# Side-chain swaps in a minibinder against a Mycoplasmopsis meleagridis nuclease

The target is a nuclease from Mycoplasmopsis meleagridis.

Target sequence: MISLISLLFITSSCNNNFDKPFYKIVSNEIWDIHDGDTFKVTKNKQNYTIRLFGIDTPEINFVKNKIKTNYAIKARTFTENFLKNSPIELTYLKKDFYGRYVCLVKNSKNEDLVYKIALNGFGIVRYADDENYKNPFYIADEELKVYIQKLMTAEKIAKKNKIGIWSNEKLYTKIYS

Starting binder sequence: MPARPPPFESPDQFARLIEYALDNTPNLSGEDRAELEELLRKAEEFRRKGTIDFALAVAADRLISRIRRQ

Computed backbone of the complex, before any changes:
Amino acid sequence: MISLISLLFITSSCNNNFDKPFYKIVSNEIWDIHDGDTFKVTKNKQNYTIRLFGIDTPEINFVKNKIKTNYAIKARTFTENFLKNSPIELTYLKKDFYGRYVCLVKNSKNEDLVYKIALNGFGIVRYADDENYKNPFYIADEELKVYIQKLMTAEKIAKKNKIGIWSNEKLYTKIYS
Amino acid sequence: MPARPPPFESPDQFARLIEYALDNTPNLSGEDRAELEELLRKAEEFRRKGTIDFALAVAADRLISRIRRQ
């Protein structure tokens, strides 16, 4: 006899339902590493866009901001090299309004891409909040809160050691303005 | 190449982010407040249509990023 509590757990599991097309990819399935926090995968003749969770790397703007673009290219190159260590494991967290899969990413060396980006000063921790429930990007999941705290620590280390985008105050201002 | 949008889950979340910035930014200048209020008005118009305007999302994201530096 399945109790009402068991039925509630089943329906609760379905509340996070979106198709998770695959959990591992190899390097030749990755065809467009557009910038440091976004890349595209072709698998079974379908295209998927992967957006990294909780991180914001600089975007490429060849027209107006050479410094931003230079650091965007550095972040893209880091991600590109990271993804050469296949197989790549994906952890799906959500799907955004534009149909992108928001993910955590690990490589064959068991390295965490999002964490490494923050630690090496290639991006900032953004779009994930563990402290203020009124923040629209607030994350209630306890395991994910612990992960966000880990990301914030990595960012703080990069800031303290003046790594990458943190190498001087004017770089951050020029990159994220 | 155009800027990419922030990873908003919905038009509601986008509008709420602008509201959050208005309500929770200490020492927000009158000019920045006016700009955020105009962005919110537009975001609510698009929210009623069930969408997020790309240029608006980029503009709001850039303003909020600049405000965070303070």
């Amino acid at each position: 006899m399945i109790s009402l509590i068991s039925l509630l757990f089943i329906t609760s599991s379905c509340n996070n339902n979106f198709d998770k097309p695959f959990y591992k990819i190899v390097s030749n399935e990755i065809w467009d590493i557009h910038d440091g926090d976004t890349f595209k995968v072709t698998k079974n003749k379908q295209n998927y866009t992967i957006r990294l969770f909780g991180i914001d790397t600089p975007e490429i703007n060849f027209v107006k901001n050479k410094i931003k673009t230079n650091y965007a290219i550095k972040a893209r190159t880091f991600t590109e090299n990271f993804l050469k260590n296949s197989p790549i494991e994906l952890t799906y967290l959500k799907k955004d309004f534009y149909g992108r899969y928001v993910c955590l990413v690990k490589n064959s060396k068991n390295e965490d891409l999002v964490y490494k980006i923050a630690l090496n000063g290639f991006g900032i921790v953004r779009y994930a909040d563990d402290e203020n429930y009124k923040n629209p990007f607030y994350i209630a999941d306890e395991e994910l809160k612990v992960y966000i705290q880990k990301l914030m620590t990595a960012e703080k280390i990069a800031k303290k050691n003046k790594i990458g985008i943190w190498s001087n105050e004017k770089l951050y201002t020029k990159i994220y303005s | 190449m155009p800027a990419r949008p922030p990873p908003f889950e919905s038009p509601d979340q986008f509008a709420r982010l602008i509201e959050y910035a208005l309500d929770n930014t200490p020492n927000l200048s009158g000019e920045d407040r006016a700009e955020l209020e105009e962005l919110l008005r537009k975001a609510e118009e698009f929210r009623r249509k069930g969408t997020i305007d790309f240029a608006l999302a980029v503009a709001a994201d850039r303003l909020i990023s600049r405000i965070r530096r303070q």

Every structure and binding effect here, however plausible, is computed rather than measured.

## 1. Binder positions 4 and 7

We begin in the binder's N-terminal loop, with leucine in place of Arg4 and arginine in place of Pro7. This design scores far below the start, and no reliable bound arrangement emerges.

Originally, Arg4 forms salt bridges with the target's Asp35, Asp37 and Asp56, while Pro7 rests against the target's Tyr127. Leucine offers those acids no polar partner, and arginine replaces a compact ring with a long, charged chain. Either could be responsible.

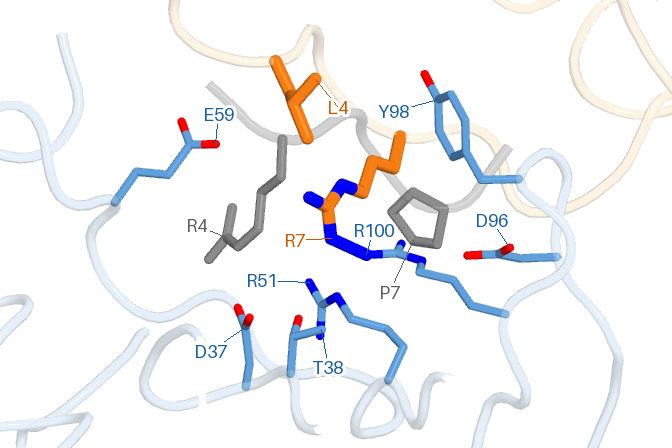
Leucine replacing Arg4 and arginine replacing Pro7 near the target's Asp37, Glu59 and Arg100, with old side chains gray, new ones orange and target residues blue. Only one of the repeated predictions is pictured each time, with dashes for its possible hydrogen bonds; the text goes by what most predictions agree on, which may be fewer bonds.

## 2. Binder positions 7 and 8

Next come alanine in place of Pro7 and leucine in place of Phe8. The pair is expected to hurt.

Ala7 only grazes the target, losing proline's packing on Tyr127. Leu8 keeps both the backbone hydrogen bond to the target's Phe97 and the packing on its Phe137. The lost proline is the more visible suspect, though the aromatic ring at 8 may matter too.

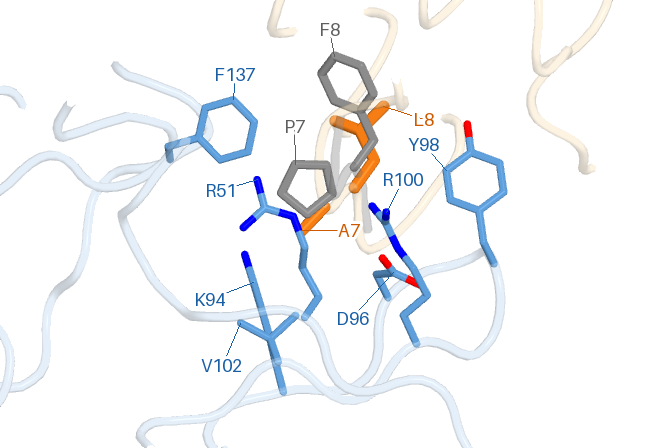
Alanine replacing Pro7 and leucine replacing Phe8, with the target's Asp96, Arg100 and Phe137.

## 3. Binder positions 9 and 61

With methionine in place of Glu9 and glutamate in place of Asp61, the design is far inferior by the score and has no dependable placement.

Methionine cannot reproduce Glu9's salt bridge to the target's Lys94. Asp61, on the binder's third helix, pairs with the target's Arg126 and hydrogen-bonds to its Tyr127; glutamate keeps that charge but reaches farther. We cannot separate the two effects.

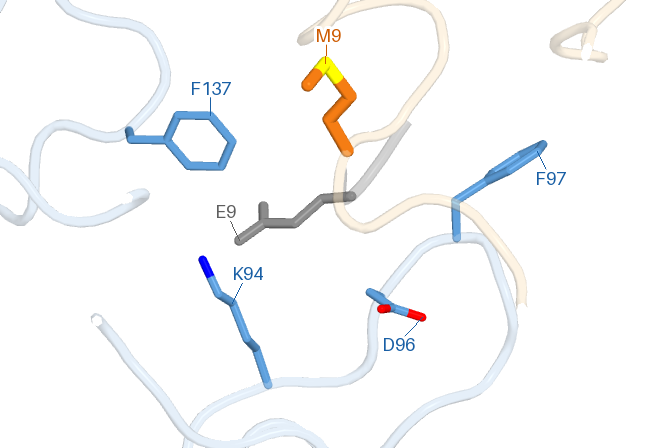
Methionine replacing Glu9, overlaid on the earlier pose near the target's Lys94, Asp96 and Phe97.

## 4. Binder positions 8 and 69

Now take tyrosine in place of Phe8 and phenylalanine in place of Arg69. We get a design that scores above the start and becomes the running best, so both swaps carry forward.

Tyr8 preserves the old contacts with the target's Phe97 and Phe137. On the third helix, Phe69 packs against the target's Ile124 as well as the Tyr172 that arginine touched, and the binder's Arg66 gains contact with the target's Ser177. A ring plausibly suits this hydrophobic patch, but neither swap can claim the gain alone.

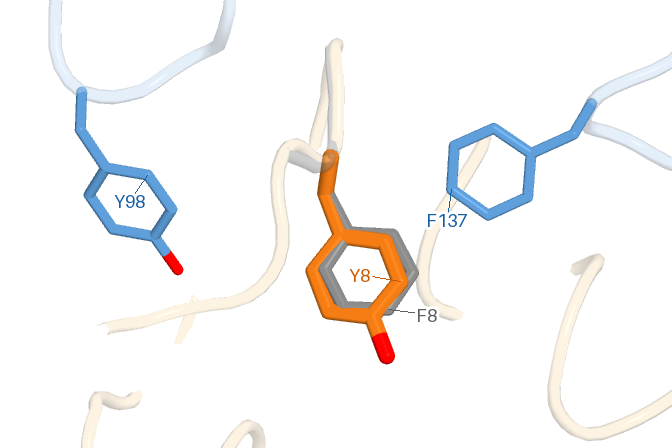
Tyrosine replacing Phe8, beside the target's Tyr98 and Phe137.

## 5. Binder positions 20 and 52

Phenylalanine in place of Tyr20, together with tyrosine in place of Ile52, is expected to give a much weaker binder than the running best.

On the first helix, Phe20 still lies against the target's Asn132, Lys134, Asn135 and Pro136, but lacks the hydroxyl that bonded to Asn132. Tyr52 adds the target's Tyr98 to the existing Phe97 contact, while the binder's Pro6 loses a backbone hydrogen bond to the target's Arg100. The missing hydroxyl may be costly, or the bulkier residue 52 may disturb the neighboring loop.

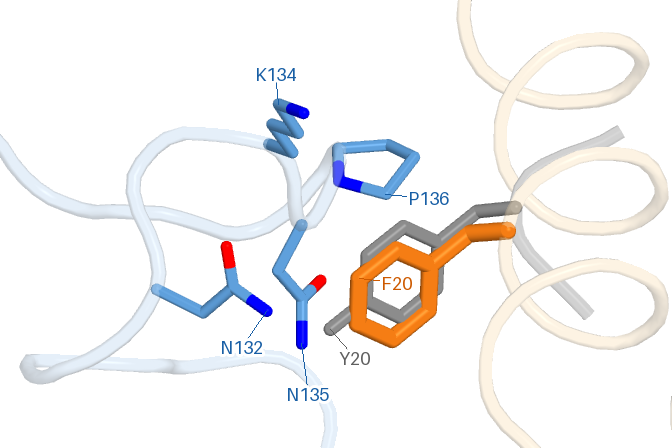
Phenylalanine replacing Tyr20, with the target's Asn132, Lys134, Asn135 and Pro136.

## 6. Binder positions 3, 4 and 13

Here we have serine in place of Ala3, asparagine in place of Arg4 and alanine in place of Gln13. The design scores about level with the running best, which stays.

Ser3 gains a hydrogen bond to the target's Glu59. Asn4 trades salt bridges for hydrogen bonds to the target's Asp35, Asp37, Thr38 and Arg100. Ala13 gives up glutamine's bond to the backbone of the target's Pro136 and its packing there and on Phe137. Gains and losses may cancel, and position 4 apparently can do without a charge.

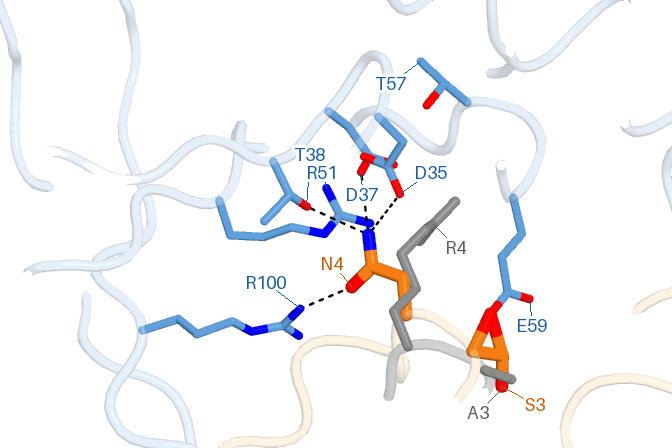
Asparagine replacing Arg4 and serine replacing Ala3, near the target's Asp35, Asp37, Thr38 and Glu59.

## 7. Binder positions 5 and 17

Valine in place of Pro5 and methionine in place of Leu17 are together expected to help, and both enter the running best.

Each keeps its partners on the target: Val5 packs on Tyr98 and bonds through its backbone to Arg100, while Met17 covers Pro136 and Phe137. Nearby, the binder's Ala3 settles against the target's His34 and Thr38, and Arg4 shifts from the target's Asp35 and Asp37 toward Glu59. A reseated loop or methionine's flexible fit could contribute, but the contacts don't settle it.

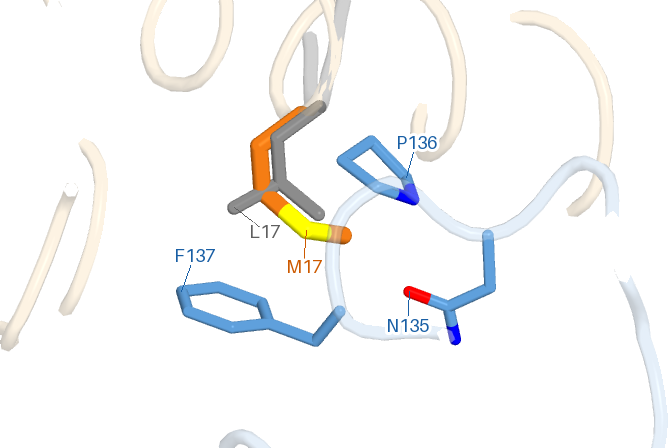
Methionine replacing Leu17, beside the target's Asn135, Pro136 and Phe137.

## 8. Binder positions 10, 13 and 68

This design has valine in place of Ser10, phenylalanine in place of Gln13 and tyrosine in place of Arg68. It scores far below the running best, with no trustworthy model of the complex.

Beforehand, Ser10 just brushes the target's Phe97, while Gln13 and Arg68 hydrogen-bond to the target backbone at Pro136 and Val125, respectively. A large ring at 13 might crowd the interface, but all three swaps remain suspects.

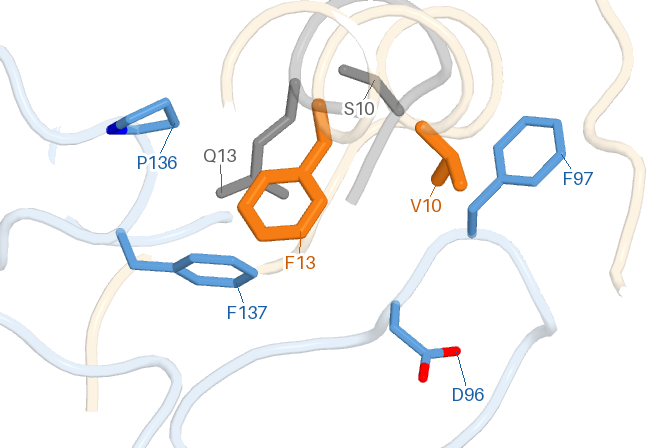
Phenylalanine replacing Gln13 and valine replacing Ser10, overlaid on the earlier pose near the target's Phe97, Pro136 and Phe137.

## 9. Binder positions 4, 13 and 65

Consider asparagine in place of Arg4, alanine in place of Gln13 and leucine in place of Ser65. The result is superior by the score, and the running best takes all three.

Ser65, on the third helix, bonded to the backbone of the target's Tyr176. Leu65 instead packs against Ile124, Arg126 and Tyr176, a good setting for a hydrophobic chain. Asn4 hydrogen-bonds to the target's Glu59, Ala13 has little contact, and Glu9 loses its salt bridge to the target's Lys94. Since the swaps at 4 and 13 also appeared in the level-scoring design 6, leucine is the likeliest contributor, although the backgrounds differ.

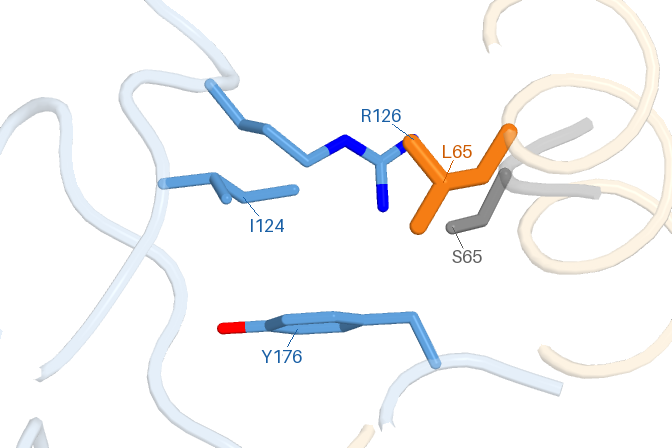
Leucine replacing Ser65, among the target's Ile124, Arg126 and Tyr176.

## 10. Binder positions 6 and 11

Isoleucine in place of Pro6 and phenylalanine in place of Pro11 are expected to hurt badly, and the binder's placement becomes uncertain.

In the running best, Pro6 lies against the target's Tyr127, and Pro11, on the first helix, against its Phe97. Proline stacks well on aromatic rings and restrains the backbone, so these swaps may sacrifice both fit and rigidity.

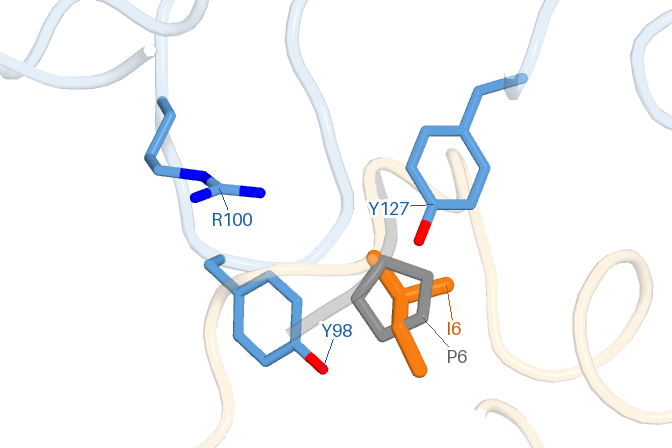
Isoleucine replacing Pro6, near the target's Tyr98, Arg100 and Tyr127.

## 11. Binder positions 16, 24 and 68

We move to tyrosine in place of Arg16, lysine in place of Asn24 and histidine in place of Arg68. By the score, this design is greatly inferior.

Tyr16 still touches the target's Pro136, but neither Lys24 nor His68 holds a lasting contact, so the bond to the target's Val125 backbone disappears. The binder's Tyr20 also loses packing on the target's Asn132, Lys134 and Asn135. These losses may outweigh Glu9's restored salt bridge.

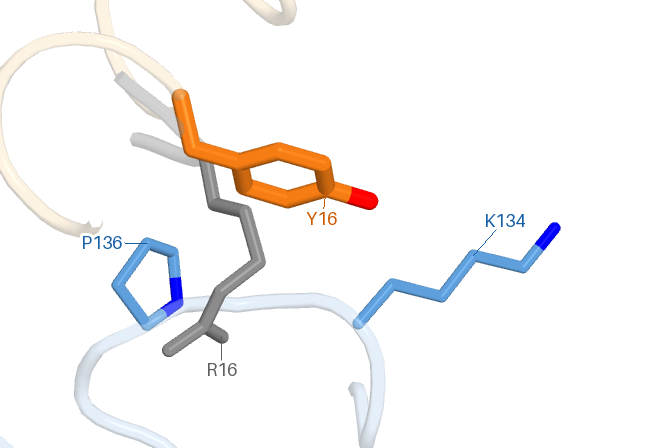
Tyrosine replacing Arg16, beside the target's Lys134 and Pro136.

## 12. Binder positions 8, 17 and 61

Now we have phenylalanine in place of Tyr8, alanine in place of Met17 and glutamate in place of Asp61. A far weaker binder is expected.

Phe8 and Glu61 retain their predecessors' contacts. Ala17, however, is too short to cover the target's Pro136 and Phe137. That lost hydrophobic packing is the clearest explanation, though subtler costs at 8 or 61 remain possible.

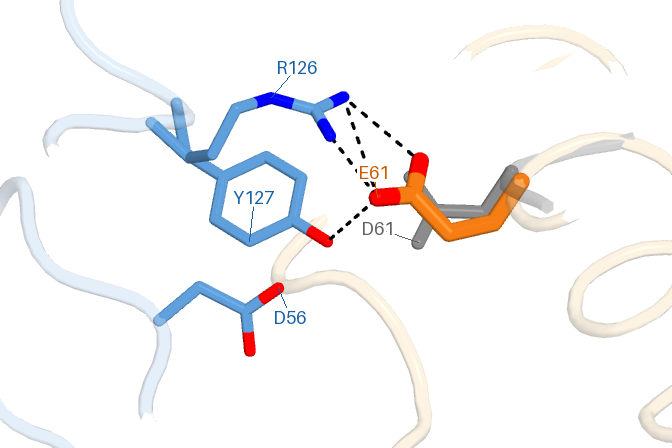
Glutamate replacing Asp61, with the target's Asp56, Arg126 and Tyr127.

## 13. Binder positions 8, 10 and 61

Phenylalanine in place of Tyr8, isoleucine in place of Ser10 and lysine in place of Asp61 give a design that scores far below the running best and lacks a convincing bound pose.

Lysine would put a positive charge where aspartate pairs with the target's Arg126, making repulsion a reasonable guess. Tyr8 also loses its hydroxyl, and position 10 gains bulk beside the target's Phe97, so the cause is not isolated.

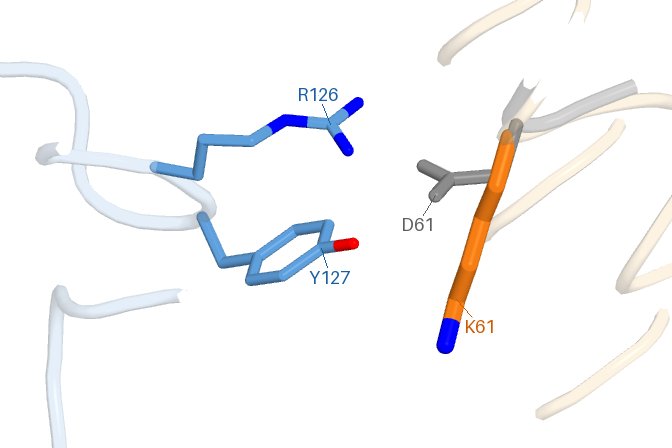
Lysine replacing Asp61, overlaid on the earlier pose beside the target's Arg126 and Tyr127.

## 14. Binder positions 7, 20 and 62

Take tryptophan in place of Pro7, lysine in place of Tyr20 and asparagine in place of Arg62. The combination is expected to hurt severely, and no reliable complex is predicted.

Pro7 nestles among the target's Asp96, Tyr127 and Phe137, where tryptophan may not fit. Lysine removes the ring lying along the target's Asn132, Lys134 and Asn135, and asparagine cannot keep Arg62's salt bridge to its Glu59.

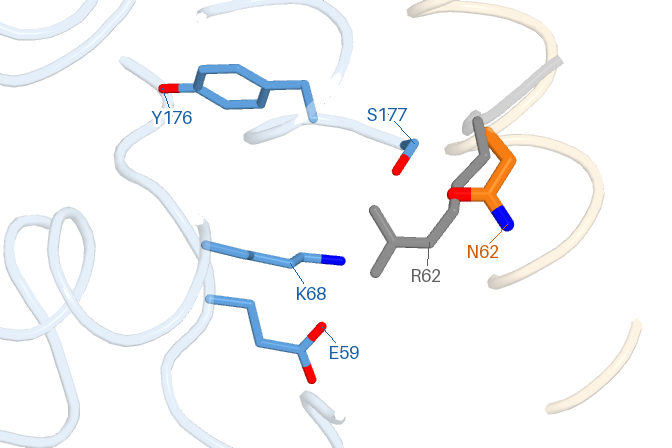
Asparagine replacing Arg62, overlaid on the earlier pose near the target's Glu59, Lys68 and Tyr176.

## 15. Binder positions 7, 50 and 61

With glutamate in place of Pro7, lysine in place of Gly50 and glutamate in place of Asp61, the design is far inferior by the score. Its position on the target is unresolved.

Glu7 would bring a negative charge close to the target's Asp96. Gly50 hardly meets the target's Phe97, but may allow its loop a bend that lysine resists. Glu61 again lengthens the partner of the target's Arg126. Any of these could contribute.

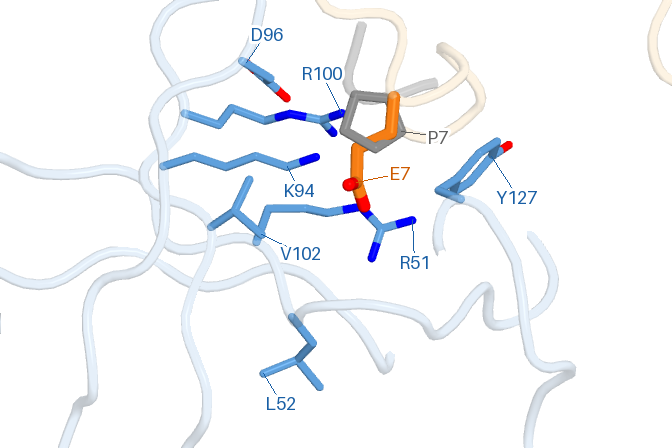
Glutamate replacing Pro7, near the target's Asp96, Arg100 and Tyr127.

## 16. Binder positions 13 and 17

Valine in place of Ala13 and leucine in place of Met17 yield what is expected to be a weaker binder.

Val13 scarcely reaches the target's Pro136, and Leu17 keeps methionine's partners, Pro136 and Phe137. The binder's Tyr20 gains packing on Pro136 while Pro7 loses it on Phe137. These small shifts explain little, though the result is consistent with a preference for methionine at 17.

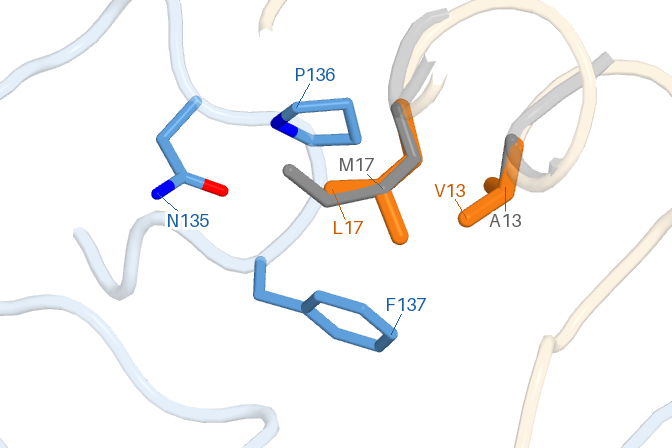
Leucine replacing Met17 and valine replacing Ala13, beside the target's Asn135, Pro136 and Phe137.

## 17. Binder positions 1, 3 and 69

Here are valine in place of Met1, glycine in place of Ala3 and arginine in place of Phe69. The design scores about the same as the running best, so none is kept.

Val1 holds the target's Tyr98 but loses Arg100, and Gly3 gives up packing on the target's His34. Arg69 loses the target's Thr173 but adds a hydrogen bond to Tyr172 while still packing there. These positions appear tolerant, which cautions against crediting Phe69 alone for design 4.

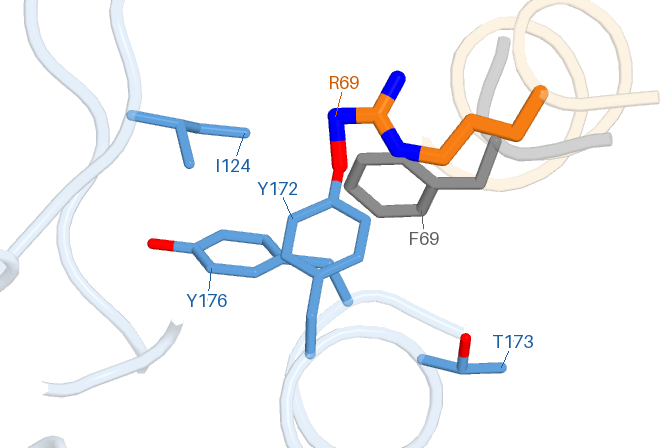
Arginine replacing Phe69, with the target's Ile124, Tyr172, Thr173 and Tyr176.

## What this target wants

The overall best is design 9, which scores far above the start and has a confidently predicted interface. It carries the new residues Asn4, Val5, Tyr8, Ala13, Met17, Leu65 and Phe69.

Final binder sequence: MPANVPPYESPDAFARMIEYALDNTPNLSGEDRAELEELLRKAEEFRRKGTIDFALAVAADRLILRIRFQ

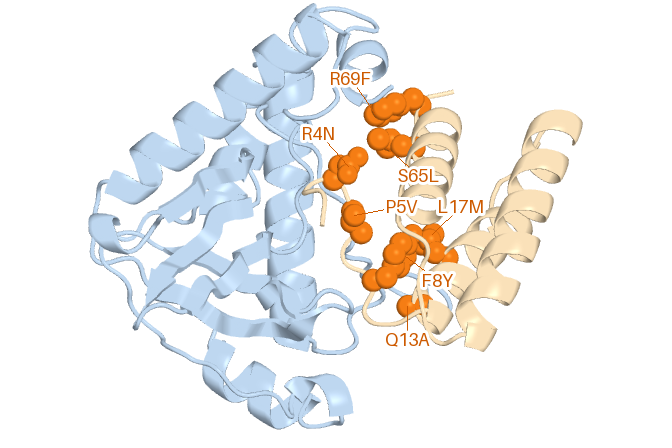
The whole final complex, with the target pale blue, the binder pale orange and side chains that differ from the start as orange spheres.

The predictions favor a proline-rich binder loop against the target's aromatic residues: Val5 on Tyr98, Pro6 and Pro7 on Tyr127, and Tyr8 on Phe137 with a backbone bond to Phe97. Binder position 4 suits a polar side chain facing the target's acids.

On the first helix, they favor Pro11 against the target's Phe97, a flexible hydrophobic chain at 17 over its Pro136 and Phe137, and tyrosine at 20 bonding to its Asn132. Alanine suffices at 13.

On the third helix, they favor Asp61 paired with the target's Arg126, Arg62 with its Glu59, leucine at 65 against its Ile124 and Tyr176, and Arg68 reaching its Val125 backbone. Positions 1, 3 and 69 look more forgiving.

The predictions argue against replacing Pro7 or Tyr20, shrinking residue 17, and lengthening Asp61 or reversing its charge. Because swaps always come in groups here, each preference remains an inference.